# Minibinder substitutions against a PilT protein domain protein

The target is a PilT protein domain protein from Hyphomicrobiales.

Target sequence: MKLLLDTHIVLAFLRREFDSQFPAFHKFFSGETISGFVSVASLWEIAIKSRLGKLDPGMPLDQMPVMLQASDLKILPIDIAHVITAAEPEPETRDPFDRLLLAQCQAEGLLLVTVDRALVHHPLALKF

Starting binder sequence: MKKVDLKKRTVTLTLVDLNGNFREVTLPVKDPEKLKLIYEANGYLITRSEDGKSTIARFVYLDKDGIAIVIEIELTADGKYKITARRQEKRLK

Here is the predicted structure of the unmutated complex.
């Protein structure tokens, strides 16, 4: 199955807290053949908030891509289709990063891995 | 979750078996260098292999120069396992 990690999940992974903070997802992934993706949009959000002092990714920003790629996660660039075609049904969130992630899921045939109350009920959010 | 016992030289992994049950598996790691890297790893992920016949635990250690050392443990349903190591360099230019 093809999965896109939301920014909270990516941050937990980078900080080595994914297995402890999201044990249900960690358990689910161990039983599945997955193709995991991380959006450039999530990396940009992390970089912005890190520079503002609002979060700590637990490593230098330039090491985030190699950590993800070495973990067999693919980095998904932002394409024109992702930005010009909104996800349907209309997302409950107004956060532009989250809306872009849902649009990428729609365009690329991915399911969003999330615990965010504004996202978790969307049809493109992974359910298990 | 991973647990490393440096004295017994083992790694304990929590995973889902083929019946969907939550299970702990304890594996000896004979090579002390691989064991140390698993202990110090910056991250790890457990998934099924592409053929669905094995479980793969992938442990990543990042050094100060941005080079990743990846330790993979591949466990088949019969309890056989294989531990490999590889290097992965930063790809951003």
């Amino acid at each position: 199955m093809k999965l896109l990690l939301d920014t909270h999940i990516v941050l937990a992974f980078l900080r080595r807290e994914f297995d402890s903070q999201f044990p249900a997802f960690h358990k689910f992934f161990s039983g599945e053949t997955i193709s995991g993706f991380v959006s450039v949009a999530s990396l940009w959000e992390i970089a912005i908030k890190s520079r503002l002092g609002k979060l700590d990714p637990g490593m230098p920003l330039d090491q985030m891509p190699v950590m993800l790629q070495a973990s067999d996660l693919k980095i998904l660039p932002i394409d024109i289709a992702h930005v010009i075609t909104a996800a349907e049904p209309e997302p409950e969130t107004r956060d532009p990063f989250d809306r872009l992630l849902l649009a990428q899921c729609q365009a690329e045939g991915l399911l969003l891995v999330t615990v965010d109350r504004a996202l978790v009920h969307h049809p493109l959010a992974l359910k298990f | 979750m991973k647990k490393v016992d440096l004295k017994k030289r083992t790694v304990t992994l929590t995973l889902v078996d083929l019946n969907g049950n939550f299970r702990e598996v304890t594996l000896p790691v004979k090579d002390p260098e691989k064991l140390k890297l698993i202990y110090e790893a910056n991250g790890y992920l457990i998934t099924r292999s592409e053929d669905g016949k094995s479980t793969i635990a992938r442990f990543v250690y990042l050094d100060k120069d941005g080079i990743a050392i990846v330790i993979e443990i591949e466990l088949t349903a019969d309890g056989k396992y294989k531990i490999t190591a590889r290097r992965q360099e930063k790809r951003l230019k």

All structures and outcomes here are computed, not measured, with each effect coming from a comparison of scores for predicted interfaces.

## Strand 5, the early strands and the tail

Q: What does R to F at position 58, in binder strand 5, do?

A: It is predicted to weaken binding greatly. Binder R58 forms a salt bridge with target D72, which an uncharged ring cannot do, and the variant has no reliable placement. The starting design remains the baseline.

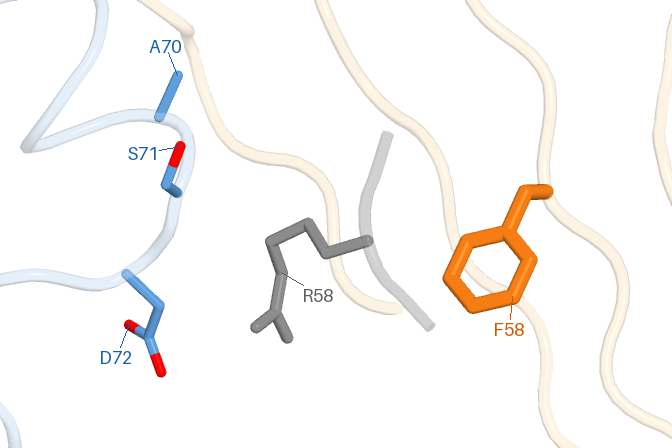
R to F at position 58 is overlaid on the baseline pose, with the old side chain gray, the new one orange and target A70, S71 and D72 blue. Each close-up shows one of several predicted models, with close polar atoms joined by dashes; the text counts only contacts that most of the models share.

Q: What about L to Y at position 62, on the same strand?

A: The variant is far inferior by the score. Binder L62 rests against target M59 and M67, while the tyrosine version cannot be docked with confidence. A larger ring with a polar tip may fit these methionines poorly.

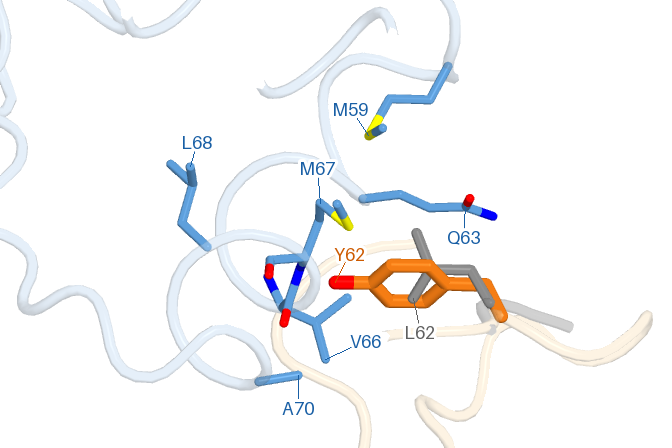
L to Y at position 62 is overlaid near target M59 and M67.

Q: How do L to F at position 15, F to R at position 22 and K to I at position 90 fare?

A: Together they are predicted to be highly damaging, leaving the pose uncertain. Binder L15 and K90 only graze the target, but F22 lies against target K27. Arginine could repel that lysine, though this step does not isolate it.

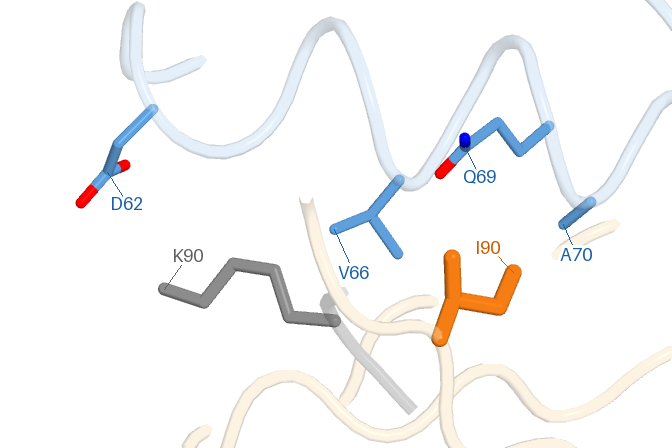
K to I at position 90 appears with target D62 and V66.

Q: What follows from K to V at position 2, K to A at position 90 and K to Q at position 93?

A: This design is predicted to bind more tightly and becomes the baseline. In the binder's tail, A90 packs against target V66, which lysine only brushed. Position 2 still skims target D19, and position 93 has no lasting contact. Binder L45 gains target F18, while binder V16 loses its backbone hydrogen bond to target S30. Nonpolar packing may help, but the substitutions share the credit.

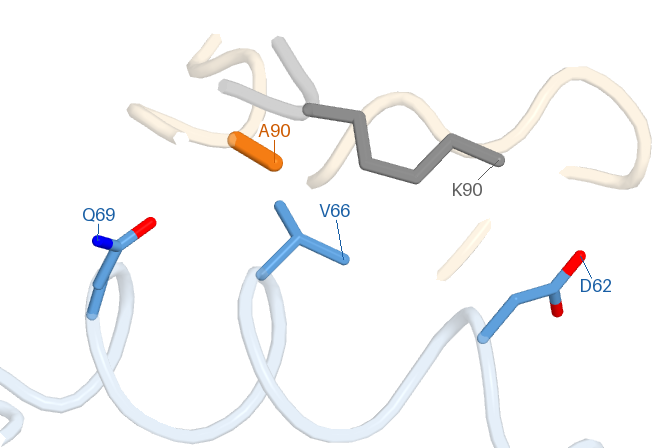
K to A at position 90 appears with target D62, V66 and Q69.

## The central strands and the helix

Q: What happens with V to Q at position 16 and Y to K at position 44?

A: The pair is predicted to destabilize the complex severely, and no dependable pose emerges. Binder V16 contacts target K27, while Y44, in strand 4, lies against target R16 and hydrogen-bonds to D19. Lysine might pair with the aspartate, but it lacks the ring and brings positive charge near the arginine.

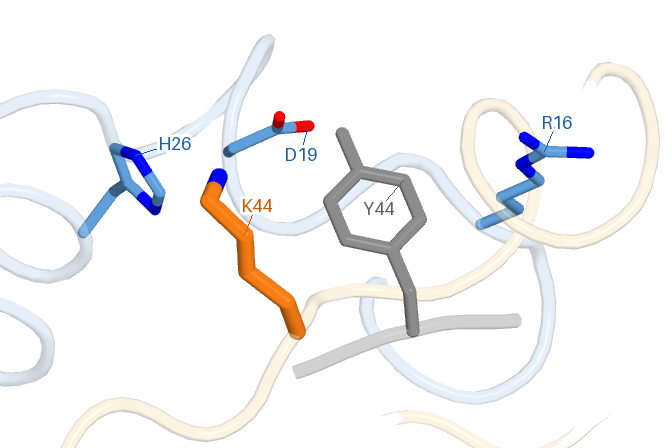
Y to K at position 44 is overlaid near target R16, D19 and H26.

Q: And S to N at position 49, E to Y at position 50 and R to P at position 86?

A: They are far inferior by the score, with the placement unresolved. The backbone of binder S49 hydrogen-bonds to target T33, whereas binder E50 and R86 make only glancing contact. Proline may disrupt strand 7, although the two loop substitutions could also matter.

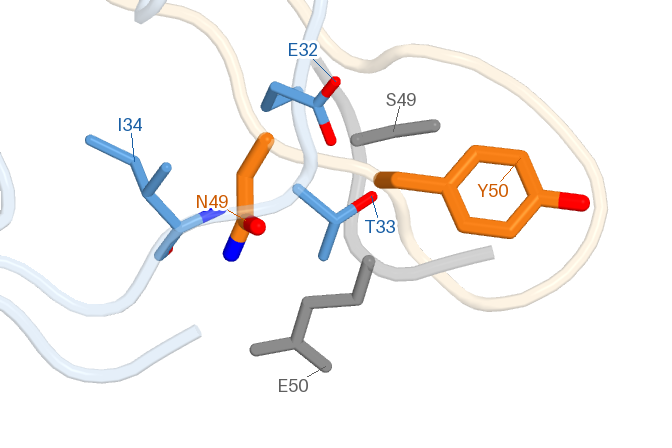
S to N at position 49 and E to Y at position 50 are overlaid near target T33.

Q: What comes of Y to H at position 44, L to F at position 62 and A to S at position 68?

A: Much weaker binding is predicted, without a trustworthy pose. Histidine may not reach target D19 as tyrosine does, and phenylalanine may crowd target M59, Q63 and M67, where leucine fits. Binder A68 is peripheral.

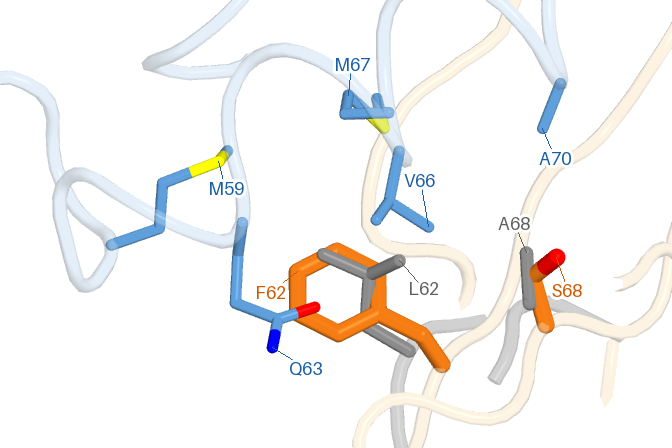
L to F at position 62 and A to S at position 68 appear with target M59, V66 and M67.

Q: What does V to L at position 60 do?

A: It is predicted to be very damaging. Binder V60, in strand 5, nestles against M67, A70 and S71 of a target helix. The variant cannot be placed reliably, suggesting little room for a longer side chain.

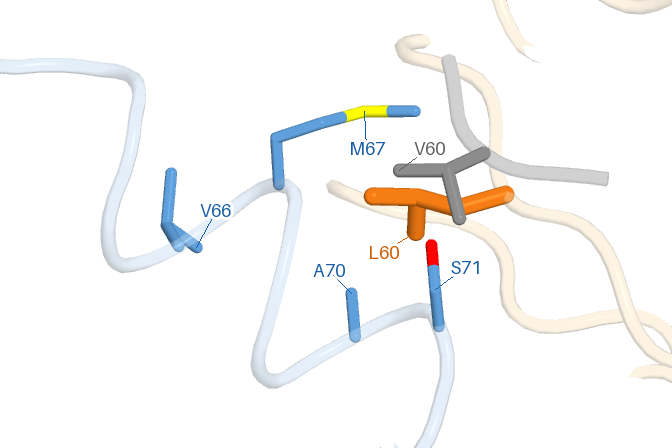
V to L at position 60 is overlaid near target M67, A70 and S71.

Q: How about I to V at position 38, Y to L at position 39 and A to I at position 41?

A: By the score, the result is far inferior, and its docking is uncertain. Binder helix residues I38 and Y39 brush target R16, and the backbone of binder A41 hydrogen-bonds to it. New side chains might shift that backbone.

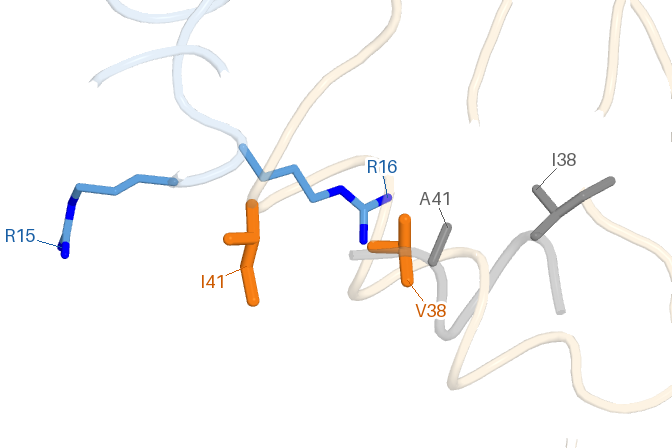
I to V at position 38 and A to I at position 41 are overlaid near target R15 and R16.

Q: What is the effect of L to G at position 62 with G to S at position 66?

A: This step is predicted to destabilize the complex greatly and gives no clear pose. Glycine removes the side chain that meets target M59, Q63 and M67. That seems the likelier cause, since binder G66 hardly reaches the target.

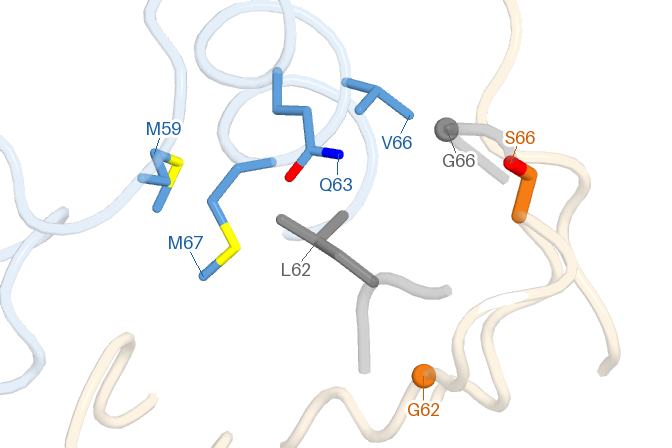
L to G at position 62 and G to S at position 66 are overlaid near target M59, Q63 and M67.

Q: What about F to A at position 22, Y to I at position 39 and R to I at position 58?

A: The set is predicted to weaken binding sharply, leaving no credible placement. Alanine offers target K27 less surface, and isoleucine cannot form the salt bridge to target D72. Their effects cannot be separated from the helix substitution.

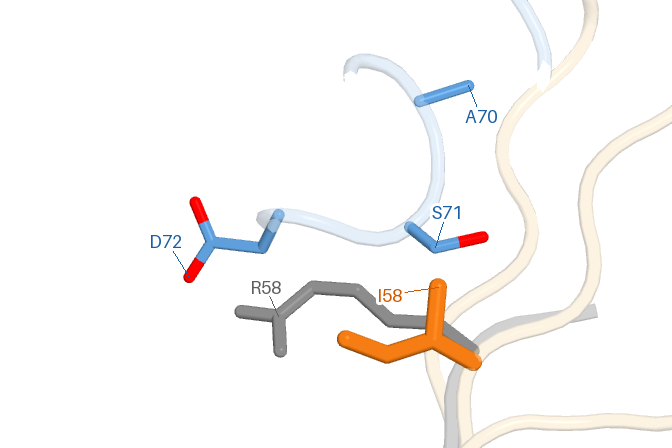
R to I at position 58 is overlaid near target S71 and D72.

## The loops and strand 3

Q: How do K to E at position 30 and A to L at position 90 fare?

A: They are predicted to strengthen binding greatly, and both enter the baseline. Binder L90 covers target P65 as well as V66, while position 30 has no steady contact before or after. Binder I38 gains a backbone hydrogen bond to target R16, and binder L45 reaches target F13. Wider nonpolar packing is a plausible cause, though binder E30 may contribute indirectly.

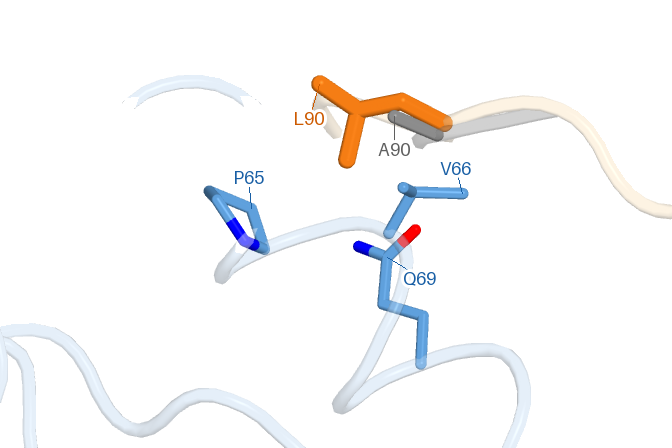
A to L at position 90 appears with target P65, V66 and Q69.

Q: What does F to E at position 22, in strand 3, do?

A: It is predicted to be advantageous and joins the baseline. Glutamate keeps the packing against target K27 and adds a salt bridge, so charge pairing probably explains the gain. Binder Y44 also gains a hydrogen bond to target H26, which binder I46 stops contacting.

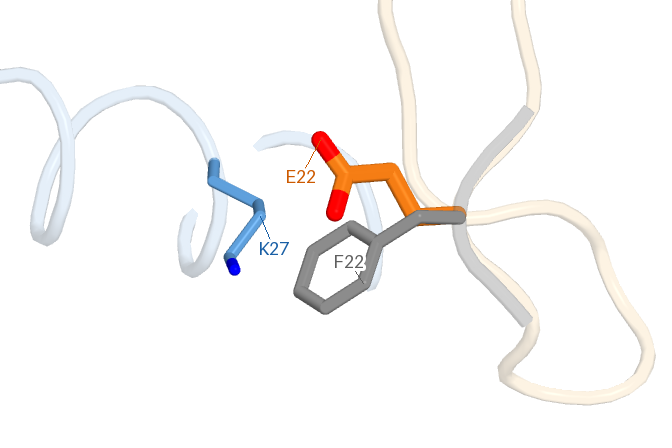
F to E at position 22 appears with target K27.

Q: And A to Q at position 41, in the loop after the helix?

A: The design is far inferior by the score and has no settled pose. Binder A41 bonds to target R16 through its backbone, so no lost side-chain contact explains this. As with isoleucine earlier, extra bulk may not fit.

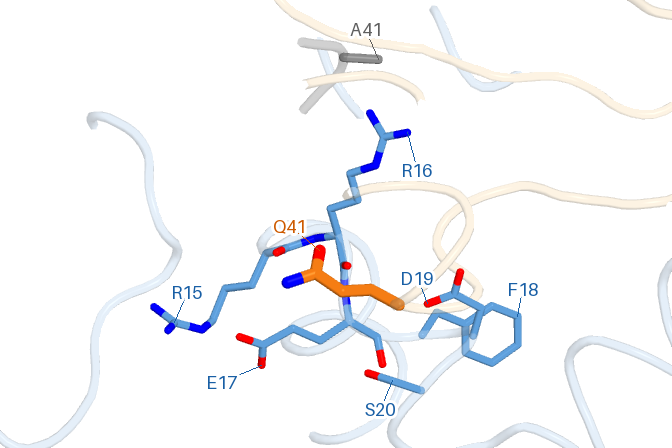
A to Q at position 41 is overlaid near target R15, R16 and E17.

## Strands 4 and 5

Q: What happens with R to G at position 48?

A: It is predicted to weaken binding and is not kept. The backbone pairing with target E32 survives, but packing against target G31 and E32 disappears, as does the hydrogen bond to the G31 backbone. Binder M1 picks up target D19 and H26, apparently too little to compensate, while hydrogen bonds to target R16 and H26 are lost elsewhere.

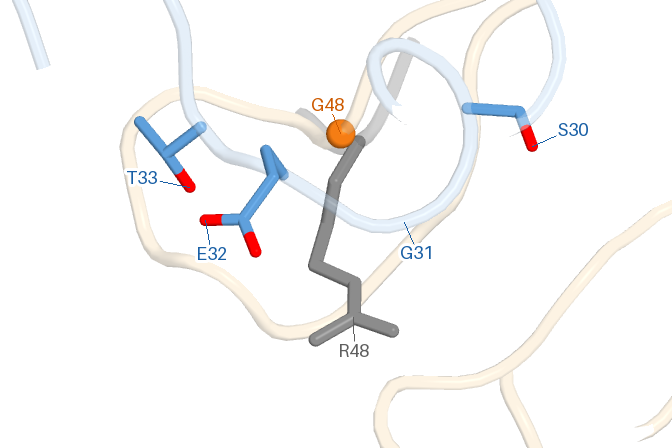
R to G at position 48 appears with target G31 and E32.

Q: What follows from R to L at position 58 with E to L at position 89?

A: The variant is predicted to bind far more weakly, and its placement is doubtful. Binder E89 only skims target V66 and Q69. Losing the salt bridge to target D72 is the likelier cause, consistent with the other nonpolar replacements at position 58.

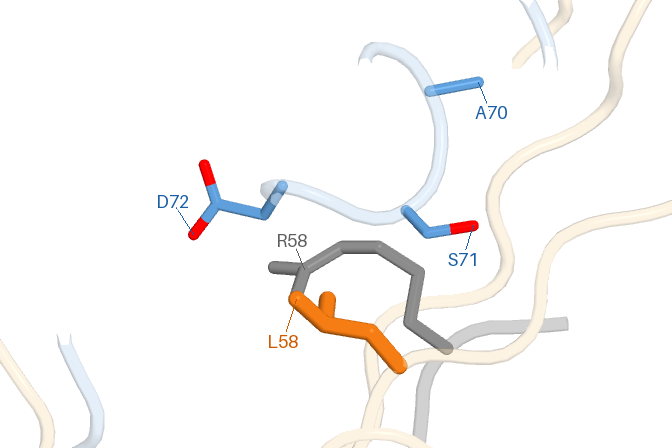
R to L at position 58 is overlaid near target S71 and D72.

Q: What does I to S at position 46 do?

A: It is predicted to be highly damaging. Serine keeps both the packing and the backbone pairing with target S30, so local contacts do not explain this. Binder I38, Y39 and N42 lose their backbone hydrogen bonds to target R16, suggesting a wider shift.

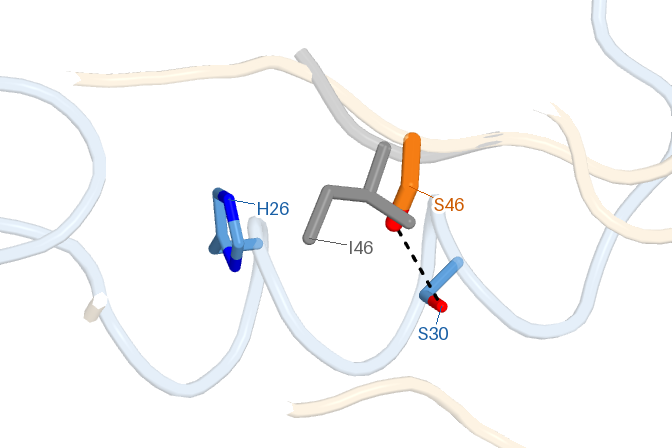
I to S at position 46 appears with target H26 and S30.

Q: How about M to A at position 1 with I to P at position 46?

A: The pair is far inferior by the score, with no convincing pose. Binder M1 has only marginal contact, whereas I46 pairs its backbone with target S30. Proline lacks an amide hydrogen and probably distorts this strand.

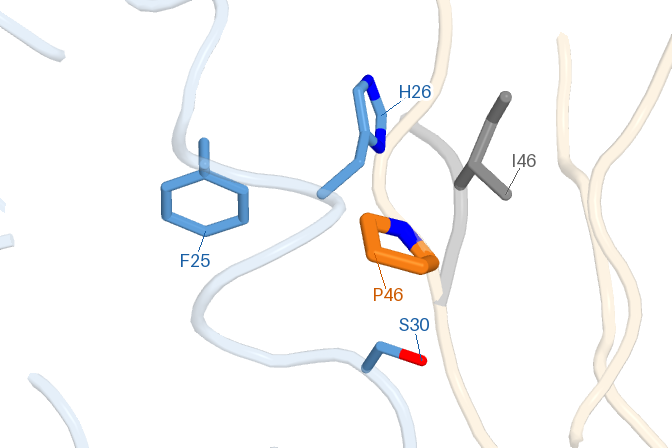
I to P at position 46 appears with target F25, H26 and S30.

## The whole interface

The best design is the last baseline, far superior to the start by the score. It carries K to V at position 2, F to E at position 22, K to E at position 30, K to L at position 90 and K to Q at position 93.

Final binder sequence: MVKVDLKKRTVTLTLVDLNGNEREVTLPVEDPEKLKLIYEANGYLITRSEDGKSTIARFVYLDKDGIAIVIEIELTADGKYKITARRQELRLQ

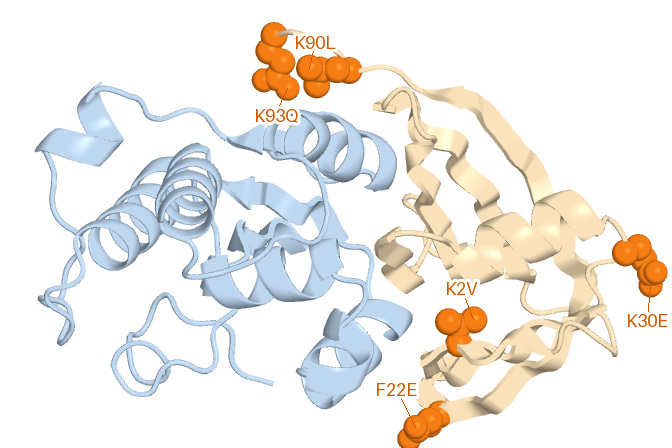
The final complex is shown with the target pale blue, the binder pale orange and side chains that differ from the start as orange spheres.

The predictions favor complementary charges: binder R58 against target D72, and binder E22 against target K27. They also favor nonpolar side chains of matching size, with binder V60 and L62 around target M67, binder L45 against target F13 and F18, and probably binder L90 over target P65 and V66.

In strand 4, they favor binder Y44 for hydrogen bonds to target D19 and H26, and binder I46 and R48, whose backbones pair with target S30 and E32 and whose side chains also appear to matter. A small residue at binder position 41 suits the approach to target R16.

They argue against nonpolar replacements at binder position 58, added bulk at 41, 60 or 62, glycine at 48 and serine at 46. Proline at 46 and glycine at 62 also look unfavorable, though each appears only alongside another substitution.